Biochemist: The target is a dTDP-4-dehydrorhamnose 3,5-epimerase from unclassified Chloroflexota: MSSRIPGVERHALTPHTDPRGTLRELWRRSSQPIEVRQVLVTSSTAGTLRGMHYHLRQSDLCYVVTGAIFMALVDLRSDPRVKEEIRLGDSESIFIPPGVAHGYATEKGATVCYLLTEEVDGSDEFGFRYDDRDAAIRWPIAQPTLSPRDRDAGTLAAAGSAVRAHLGRPVGSVR

The starting design is a 65-residue minibinder: MRPITRETLEEIVRQNPGSAYARRLARIIEVRAAFGLFDESGALLPGPLPPEARAQQEEIMDADR

Predicted complex (target, then binder):
Amino acid sequence: MSSRIPGVERHALTPHTDPRGTLRELWRRSSQPIEVRQVLVTSSTAGTLRGMHYHLRQSDLCYVVTGAIFMALVDLRSDPRVKEEIRLGDSESIFIPPGVAHGYATEKGATVCYLLTEEVDGSDEFGFRYDDRDAAIRWPIAQPTLSPRDRDAGTLAAAGSAVRAHLGRPVGSVR
Amino acid sequence: MRPITRETLEEIVRQNPGSAYARRLARIIEVRAAFGLFDESGALLPGPLPPEARAQQEEIMDADR
């Protein structure tokens, strides 16, 4: 599978099922040589939205362990920005490089596993509002449950400026 | 891969006035500076954090894991 956003990778996971249940290989270093430094599992209740989040150095490999999510991706590295909206269940994982903003909503609840290339220490965690008018993400939940941080996030424009400045690219050079 | 610099973090703080991200990030910049965790060019030193710095940062981050 592929994404329209450079460096985002969608990986189909092969299920192996028998009367005891299902086994899926989430990650193998020899086929996906990323430097995993931290693994996190989140449990999100029905109606929860987490996002939008971006990193300047960290990459995330994200997998929905149970349930389903609606994920939004916004490429902050480019102008004009590319947006992608996808539905994910337990049949695939998604790799998200630095400079690609991401968030998800879950109508019925989900457990999500993240393999991160950095240890989270607050210095590489940034965001913008999930309902930013320029992002115009078509979330399937009208009044999602948000963390205080996600509720009080800034703008897509500020996030785009930050990522492009970090990369040494003129802001608005491809206006 | 480009290092994250103090200048970059401070600009993000300035560009997001009043946001919870900016307030948290400003506190993290203060901790990193207090423990000498920016090099002479302003780049963040890579982890792991010294235990004392980690403890202060964990306190800042406890709201938003």
């Amino acid at each position: 599978m592929s994404s329209r956003i450079p460096g985002v990778e969608r990986h189909a996971l092969t299920p192996h099922t028998d009367p005891r249940g299902t086994l899926r290989e989430l990650w193998r270093r020899s086929s996906q040589p990323i430097e995993v430094r931290q693994v996190l599992v989140t449990s999100s209740t029905a109606g929860t939205l987490r996002g939008m989040h971006y990193h300047l150095r960290q990459s995330d490999l994200c997998y929905v362990v149970t349930g389903a999510i609606f994920m939004a991706l916004v490429d902050l590295r480019s102008d004009p920005r590319v947006k992608e909206e996808i539905r994910l269940g337990d049949s695939e994982s998604i790799f998200i490089p630095p400079g690609v903003a991401h968030g998800y909503a879950t109508e019925k609840g989900a457990t999500v596993c993240y393999l991160l290339t950095e240890e989270v220490d607050g210095s590489d965690e940034f965001g913008f509002r999930y309902d930013d008018r320029d992002a115009a993400i078509r979330w399937p939940i009208a009044q999602p449950t948000l963390s205080p941080r996600d509720r009080d996030a800034g703008t897509l424009a500020a996030a785009g400026s930050a990522v492009r400045a970090h990369l040494g690219r003129p802001v608005g050079s491809v206006r | 891969m480009r290092p994250i610099t103090r200048e970059t973090l401070e600009e993000i703080v300035r560009q997001n006035p009043g946001s919870a991200y900016a307030r948290r990030l400003a506190r993290i910049i203060e901790v990193r500076a207090a423990f000498g965790l920016f090099d002479e060019s302003g780049a963040l030193l890579p982890g792991p954090l010294p235990p004392e710095a980690r403890a202060q940062q964990e306190e800042i981050m406890d709201a938003d894991r």

Where do they meet?

Structural biologist: On the target's acidic loop from Glu119 to Glu125, neighboring Phe126, the stretch from Pro148 to Ala153, and a flank including Leu56, Arg57 and His166. The binder uses three helices and its loops. All structures and binding effects here are model predictions, not experimental findings.

Biochemist: What comes of histidine in place of Pro3 and tyrosine in place of Ile4, in the binder's opening loop?

Structural biologist: Predicted affinity falls sharply. Position 3 hardly engages the target either way. Tyr4 retains isoleucine's packing on target Leu56, Arg57 and Asp124 and adds hydrogen bonds, but binder Met1 loses target Arg57. The ring may crowd this end.

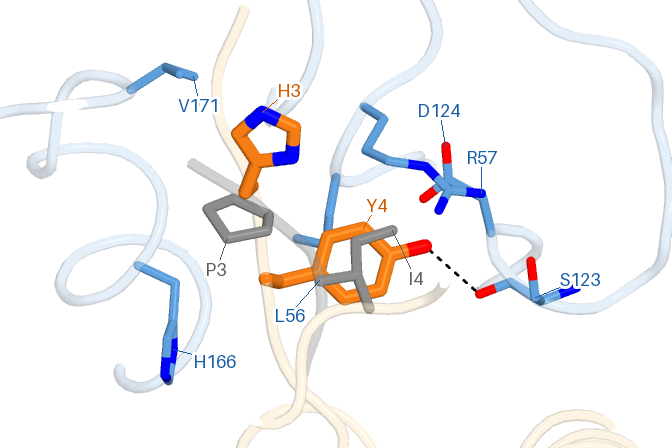
Tyr4 and His3 near target Leu56, Arg57, Asp124 and His166, with old side chains gray, new ones orange and target residues blue. Each close-up shows one of several predicted models, with close polar atoms joined by dashes; the text counts only contacts that most of the models share.

Biochemist: And isoleucine in place of Arg24 with glutamate in place of Arg32, in helix 2?

Structural biologist: That is predicted to bind far worse, with no reliable pose. The arginines form salt bridges with target Glu125 and Asp121, respectively. Isoleucine cannot, and glutamate would probably be repelled.

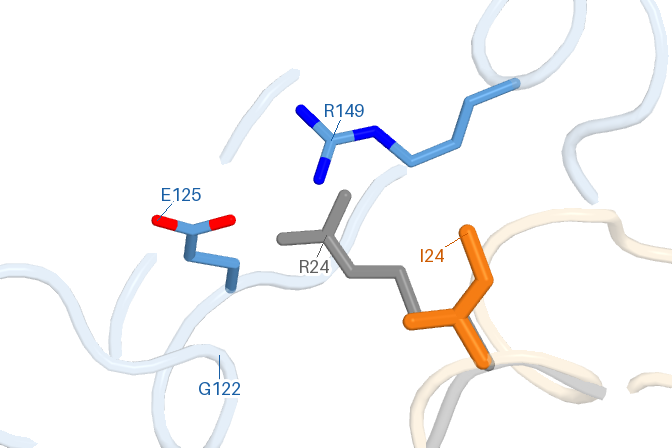
Isoleucine in place of Arg24, laid onto the earlier pose, near target Glu125 and Arg149.

Biochemist: In helix 3, tryptophan in place of Arg54 and glutamate in place of Met61?

Structural biologist: Predicted affinity falls. Trp54 gains packing on target Asp121, but Glu61 loses methionine's contact with Asp121 and Gly122. Another negative charge may suit that acidic loop poorly.

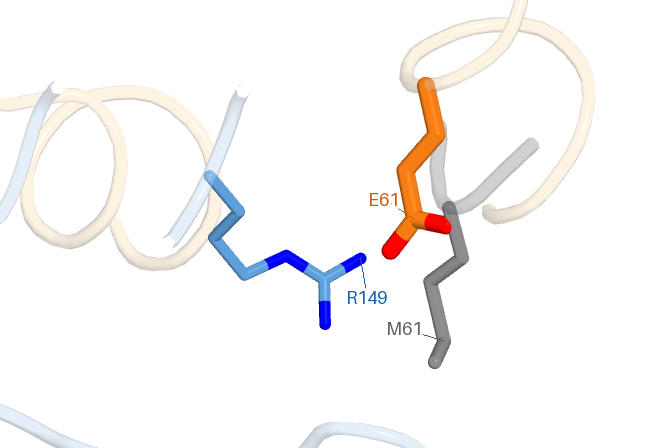
Glutamate in place of Met61 near target Arg149, with the old binder laid onto the new pose.

Biochemist: Arginine in place of Ala20, at the start of helix 2?

Structural biologist: Predicted affinity rises, and this becomes the working design. Arginine preserves alanine's contact with target Arg149 and backbone hydrogen bond to Asp152. Its longer chain also reaches Pro148 and packs and pairs charges with Asp152, which probably explains the gain.

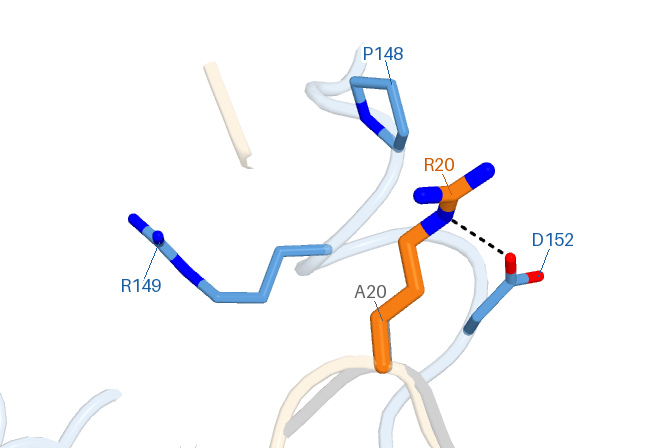
Arginine in place of Ala20, with target Pro148, Arg149 and Asp152.

Biochemist: Threonine in place of Pro3, plus tyrosine in place of Gln57 in helix 3?

Structural biologist: The pair is predicted to bind worse. Position 3 stays peripheral. Tyr57 shifts glutamine's hydrogen bond from the backbone of target Asp121 to that of Val120, while binder Asp64 loses its salt bridge with target Arg149. The ring may displace the helix.

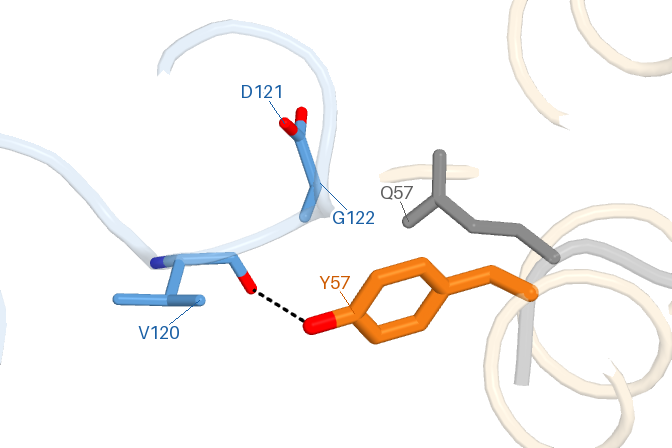
Tyrosine in place of Gln57, with target Val120, Asp121 and Gly122.

Biochemist: What about asparagine in place of Ser19, just before helix 2, and valine in place of Gln57?

Structural biologist: Predicted affinity rises, so both carry forward. Where serine rests on target Ala153, asparagine's amide hydrogen-bonds to the Asp152 backbone. Valine still packs on target Asp121 without glutamine's hydrogen bond, and binder Arg20 loses its salt bridge, so both bonds seem dispensable. Either swap could be responsible.

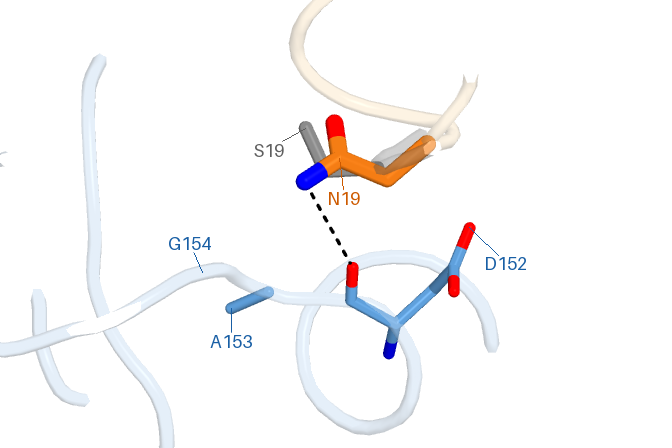
Asparagine in place of Ser19, with target Asp152, Ala153 and Gly154.

Biochemist: Histidine in place of Ile4, with lysine in place of Ile28 in helix 2?

Structural biologist: Predicted affinity plunges, and no trustworthy pose emerges. Ile4 sits against target Leu56, Arg57 and Asp124, and Ile28 against Gly122 and Ser123. Polar replacements may fit these close contacts poorly.

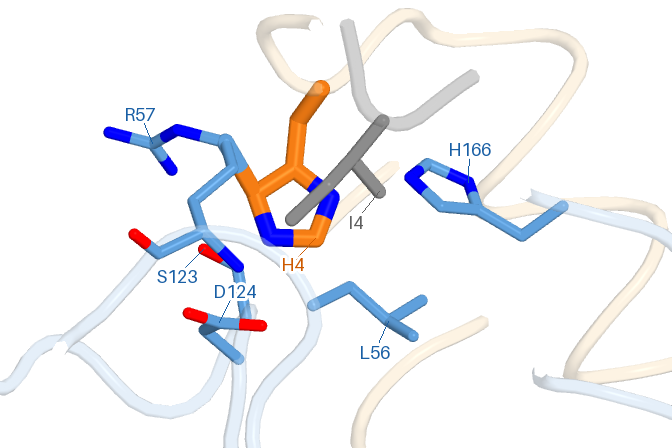
Histidine in place of Ile4, with target Leu56, Arg57 and Asp124.

Biochemist: Leucine in place of Arg32, alone?

Structural biologist: It is predicted to bind much worse. The salt bridge to target Asp121 disappears, and leucine only grazes Ser123. New salt bridges elsewhere don't compensate, suggesting that positive charge matters at this particular spot.

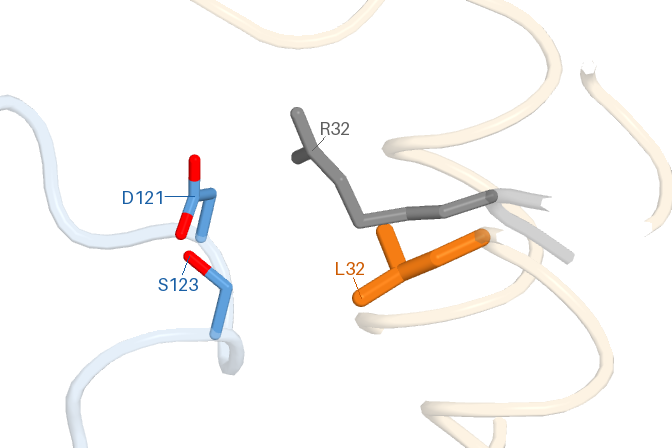
Leucine in place of Arg32, with target Asp121 and Ser123.

Biochemist: Arginine in place of Tyr21 in helix 2, and alanine in place of Val57?

Structural biologist: Predicted affinity falls steeply. Tyrosine packs on target Phe126, Gly127, Arg149 and Ala153 and hydrogen-bonds to Asp150. Arginine forms a salt bridge with Asp150 but loses Ala153 and brings like charge beside Arg149. Ala57 scarcely reaches target Asp121, so both swaps may cost something.

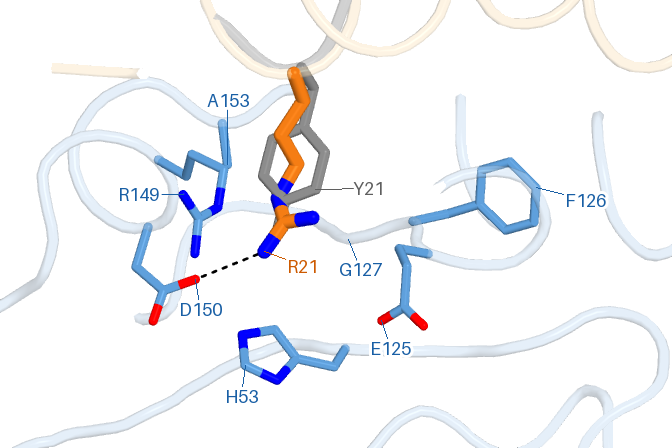
Arginine in place of Tyr21, with target Phe126, Arg149 and Asp150.

Biochemist: Histidine in place of Pro3 again, with glutamine in place of Asp64 in the tail?

Structural biologist: This is predicted to bind worse. Old and new residues alike only brush the target, at His166 for position 3 and around Arg149 for position 64. The contacts don't explain the loss.

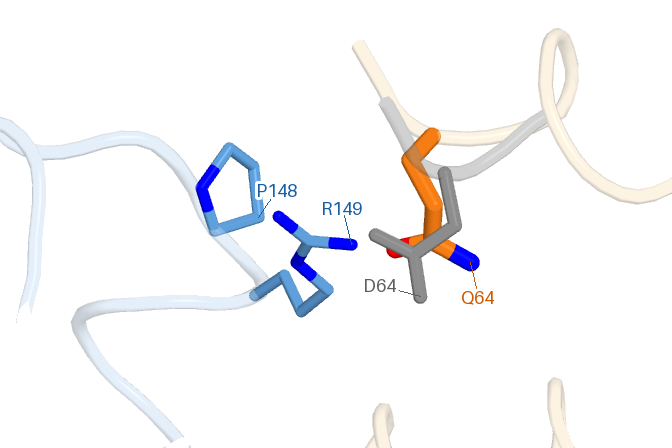
Glutamine in place of Asp64, with target Pro148 and Arg149.

Biochemist: Valine in place of Thr8 in helix 1, and proline in place of Arg23 in helix 2?

Structural biologist: There is a large fall in predicted affinity. Val8 sits closer against target His166, but Pro23 loses arginine's faint contact with Asp152, and binder Arg24 loses target Glu125. Proline lacks a backbone amide hydrogen and may distort the helix.

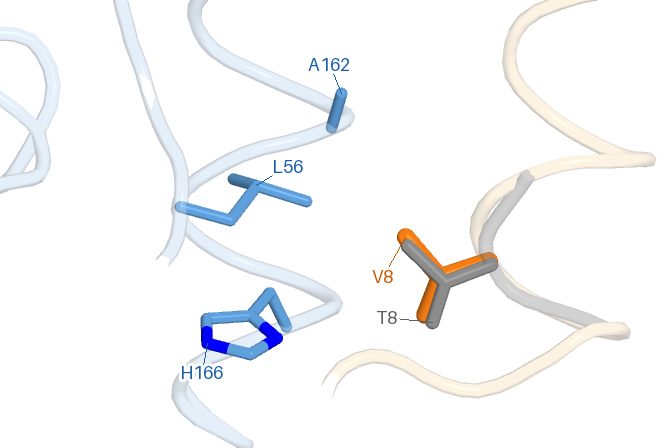
Valine in place of Thr8, with target Leu56, Ala162 and His166.

Biochemist: Arginine in place of Gln15 in helix 1, and glutamate in place of the terminal Arg65?

Structural biologist: Predicted affinity falls. Both positions remain marginal, near target Ala158 and Ser147 respectively. Binder Arg24 again loses its salt bridge, which may contribute, though the link to these swaps is unclear.

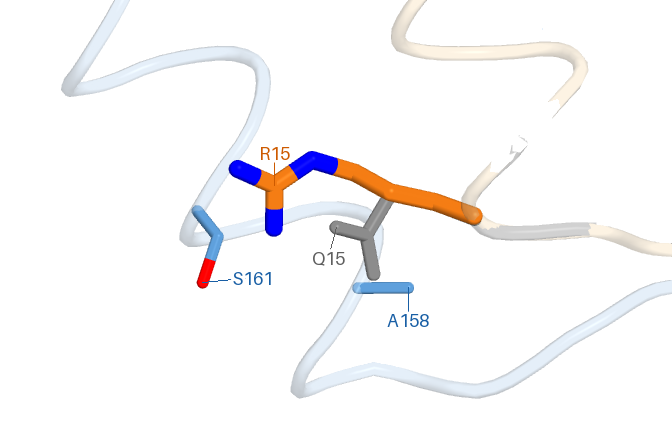
Arginine in place of Gln15, with target Ala158 and Ser161.

Biochemist: Lysine in place of Arg20, together with leucine in place of Arg32?

Structural biologist: They are predicted to bind far worse. Lys20 pairs with target Asp152 but gives up arginine's packing, and Leu32 again forfeits the Asp121 bridge. Leucine alone already costs heavily, so lysine's share is unknown.

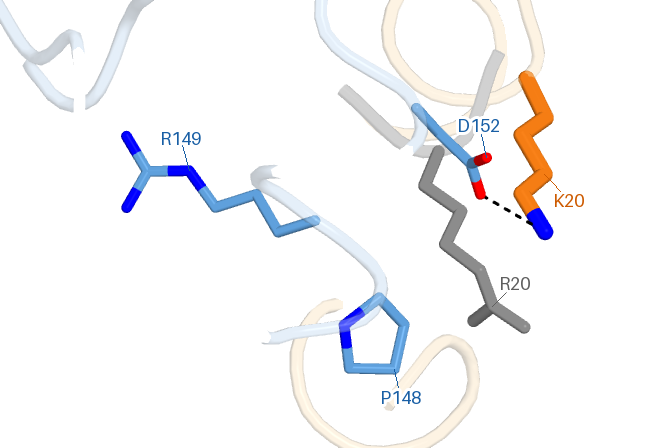
Lysine in place of Arg20, with target Pro148, Arg149 and Asp152.

Biochemist: Tryptophan in place of Gln15 and asparagine in place of Ile28?

Structural biologist: Here predicted affinity falls. Trp15 gains contact with target Ser161, while Asn28 trades packing on Gly122 and Ser123 for a hydrogen bond to the Asp121 backbone. Binder Arg24 also loses its bridge. Nonpolar contact may serve position 28 better.

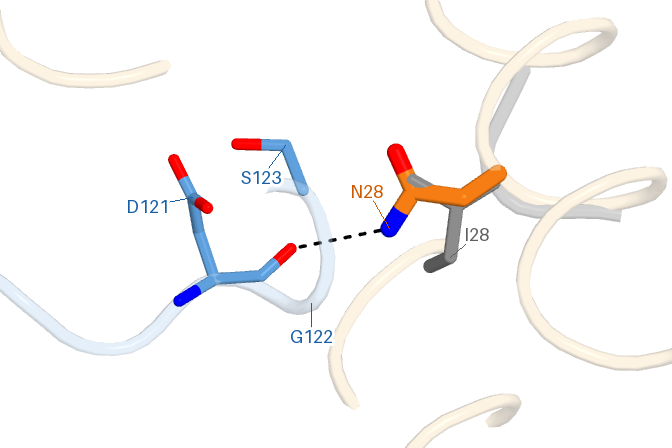
Asparagine in place of Ile28, with target Asp121, Gly122 and Ser123.

Biochemist: Histidine in place of Arg2 in the opening loop, and tyrosine in place of Asn19?

Structural biologist: The result is predicted to bind much worse. His2 still lies against target His166 and Leu167. Tyr19 packs more widely but loses the hydrogen bond to target Asp152, and binder Arg20 loses its hold on Arg149 and Asp152. The ring may crowd its neighbor.

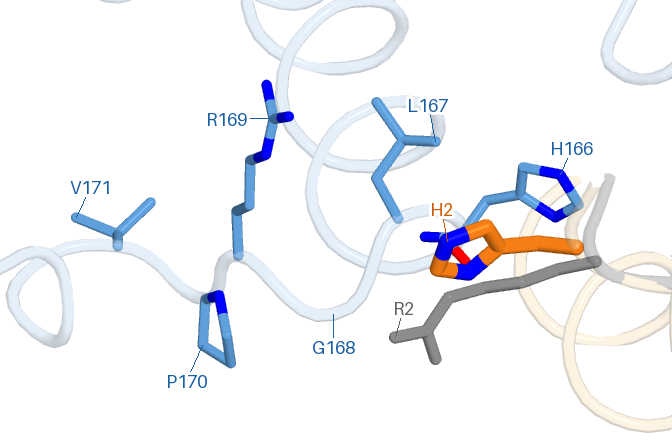
Histidine in place of Arg2, with target His166 and Leu167.

Biochemist: In the loop before helix 3, asparagine in place of Leu44 and glutamine in place of Leu49?

Structural biologist: Predicted affinity falls. Asn44 turns packing on target Ser123 into a hydrogen bond, and Gln49 moves against Asp121. However, binder Val57 and Met61 lose that aspartate, and Arg24 loses its bridge. The leucines may help position the helices.

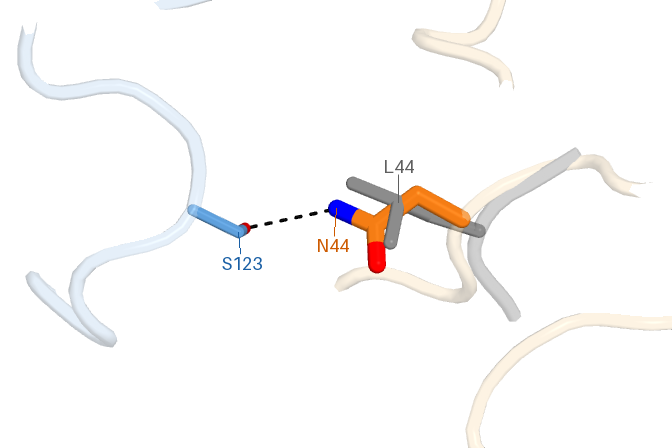
Asparagine in place of Leu44, with target Ser123.

Biochemist: Alanine in place of Pro17, in the loop after helix 1, and lysine in place of Arg32?

Structural biologist: This step is predicted to bind better, and both swaps join the working design. Lysine keeps the bridge to target Asp121 and adds packing and a hydrogen bond at Ser123. Binder Arg54 also pairs with target Glu119. Neither residue at position 17 makes steady target contact, but alanine could help indirectly.

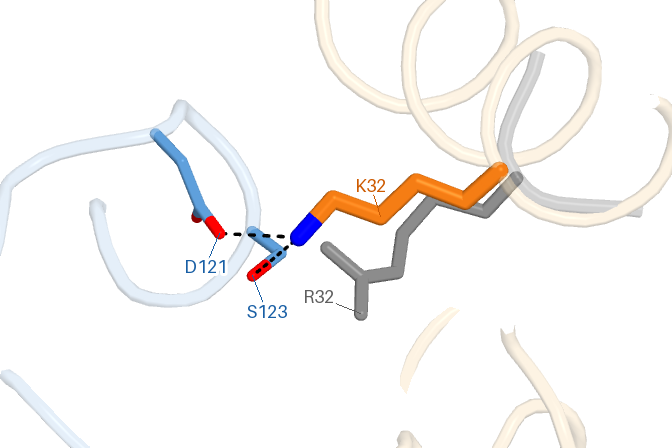
Lysine in place of Arg32, with target Asp121 and Ser123.

Biochemist: Methionine in place of Leu25, in helix 2?

Structural biologist: Predicted affinity falls. Methionine keeps leucine's contact with target Phe126 and adds Ser123, while binder Arg65 loses a backbone hydrogen bond to target Arg149. Branched, less flexible leucine may fit the aromatic ring better.

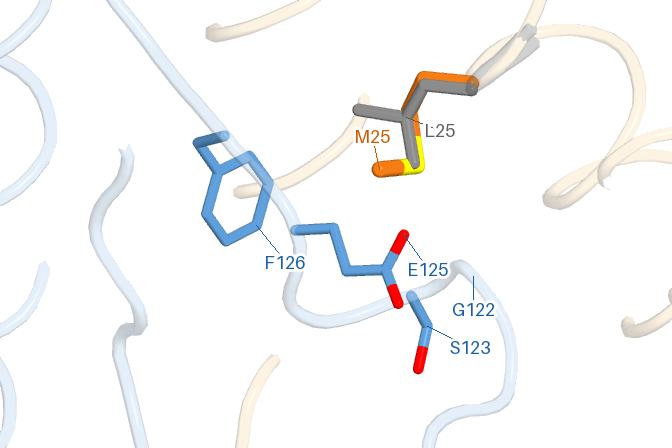
Methionine in place of Leu25, with target Ser123 and Phe126.

Biochemist: Which design comes out best overall?

Structural biologist: The one carrying Ala17, Asn19, Arg20, Lys32 and Val57. It has a confidently modelled interface and is predicted to bind far better than the start: MRPITRETLEEIVRQNAGNRYARRLARIIEVKAAFGLFDESGALLPGPLPPEARAQVEEIMDADR

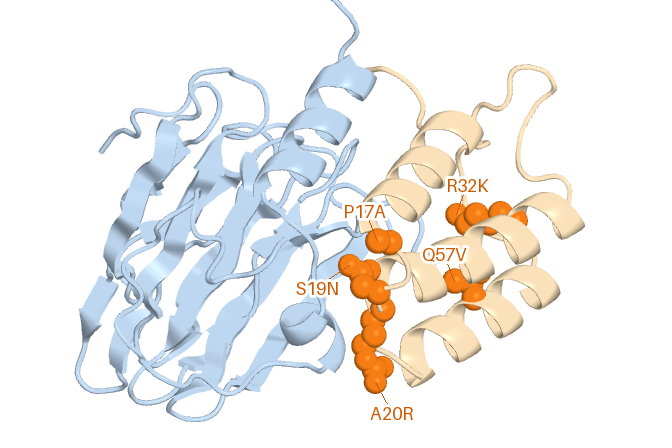
The final complex, with the target pale blue, the binder pale orange and changed side chains as orange spheres.

Biochemist: So what does this target want?

Structural biologist: The predictions favor positive charges facing its acidic loop: binder Lys32 at target Asp121 and, with less direct evidence, Arg24 at Glu125. They favor binder Leu25 and Tyr21 against target Phe126, with the tyrosine hydrogen-bonding to Asp150, and Arg20 reaching along target Pro148, Arg149 and Asp152 beside a small polar Asn19. Nonpolar binder Ile4, Ile28, Val57 and Met61 complete the packing, though their roles are inferred from paired swaps.

The clearest things to avoid are losing the positive charge at binder position 32 and methionine at 25. Rings at 4, 19 or 57, polar residues at 28 and proline within helix 2 are also suspect. Added contacts often come with lower predicted affinity when established ones are lost.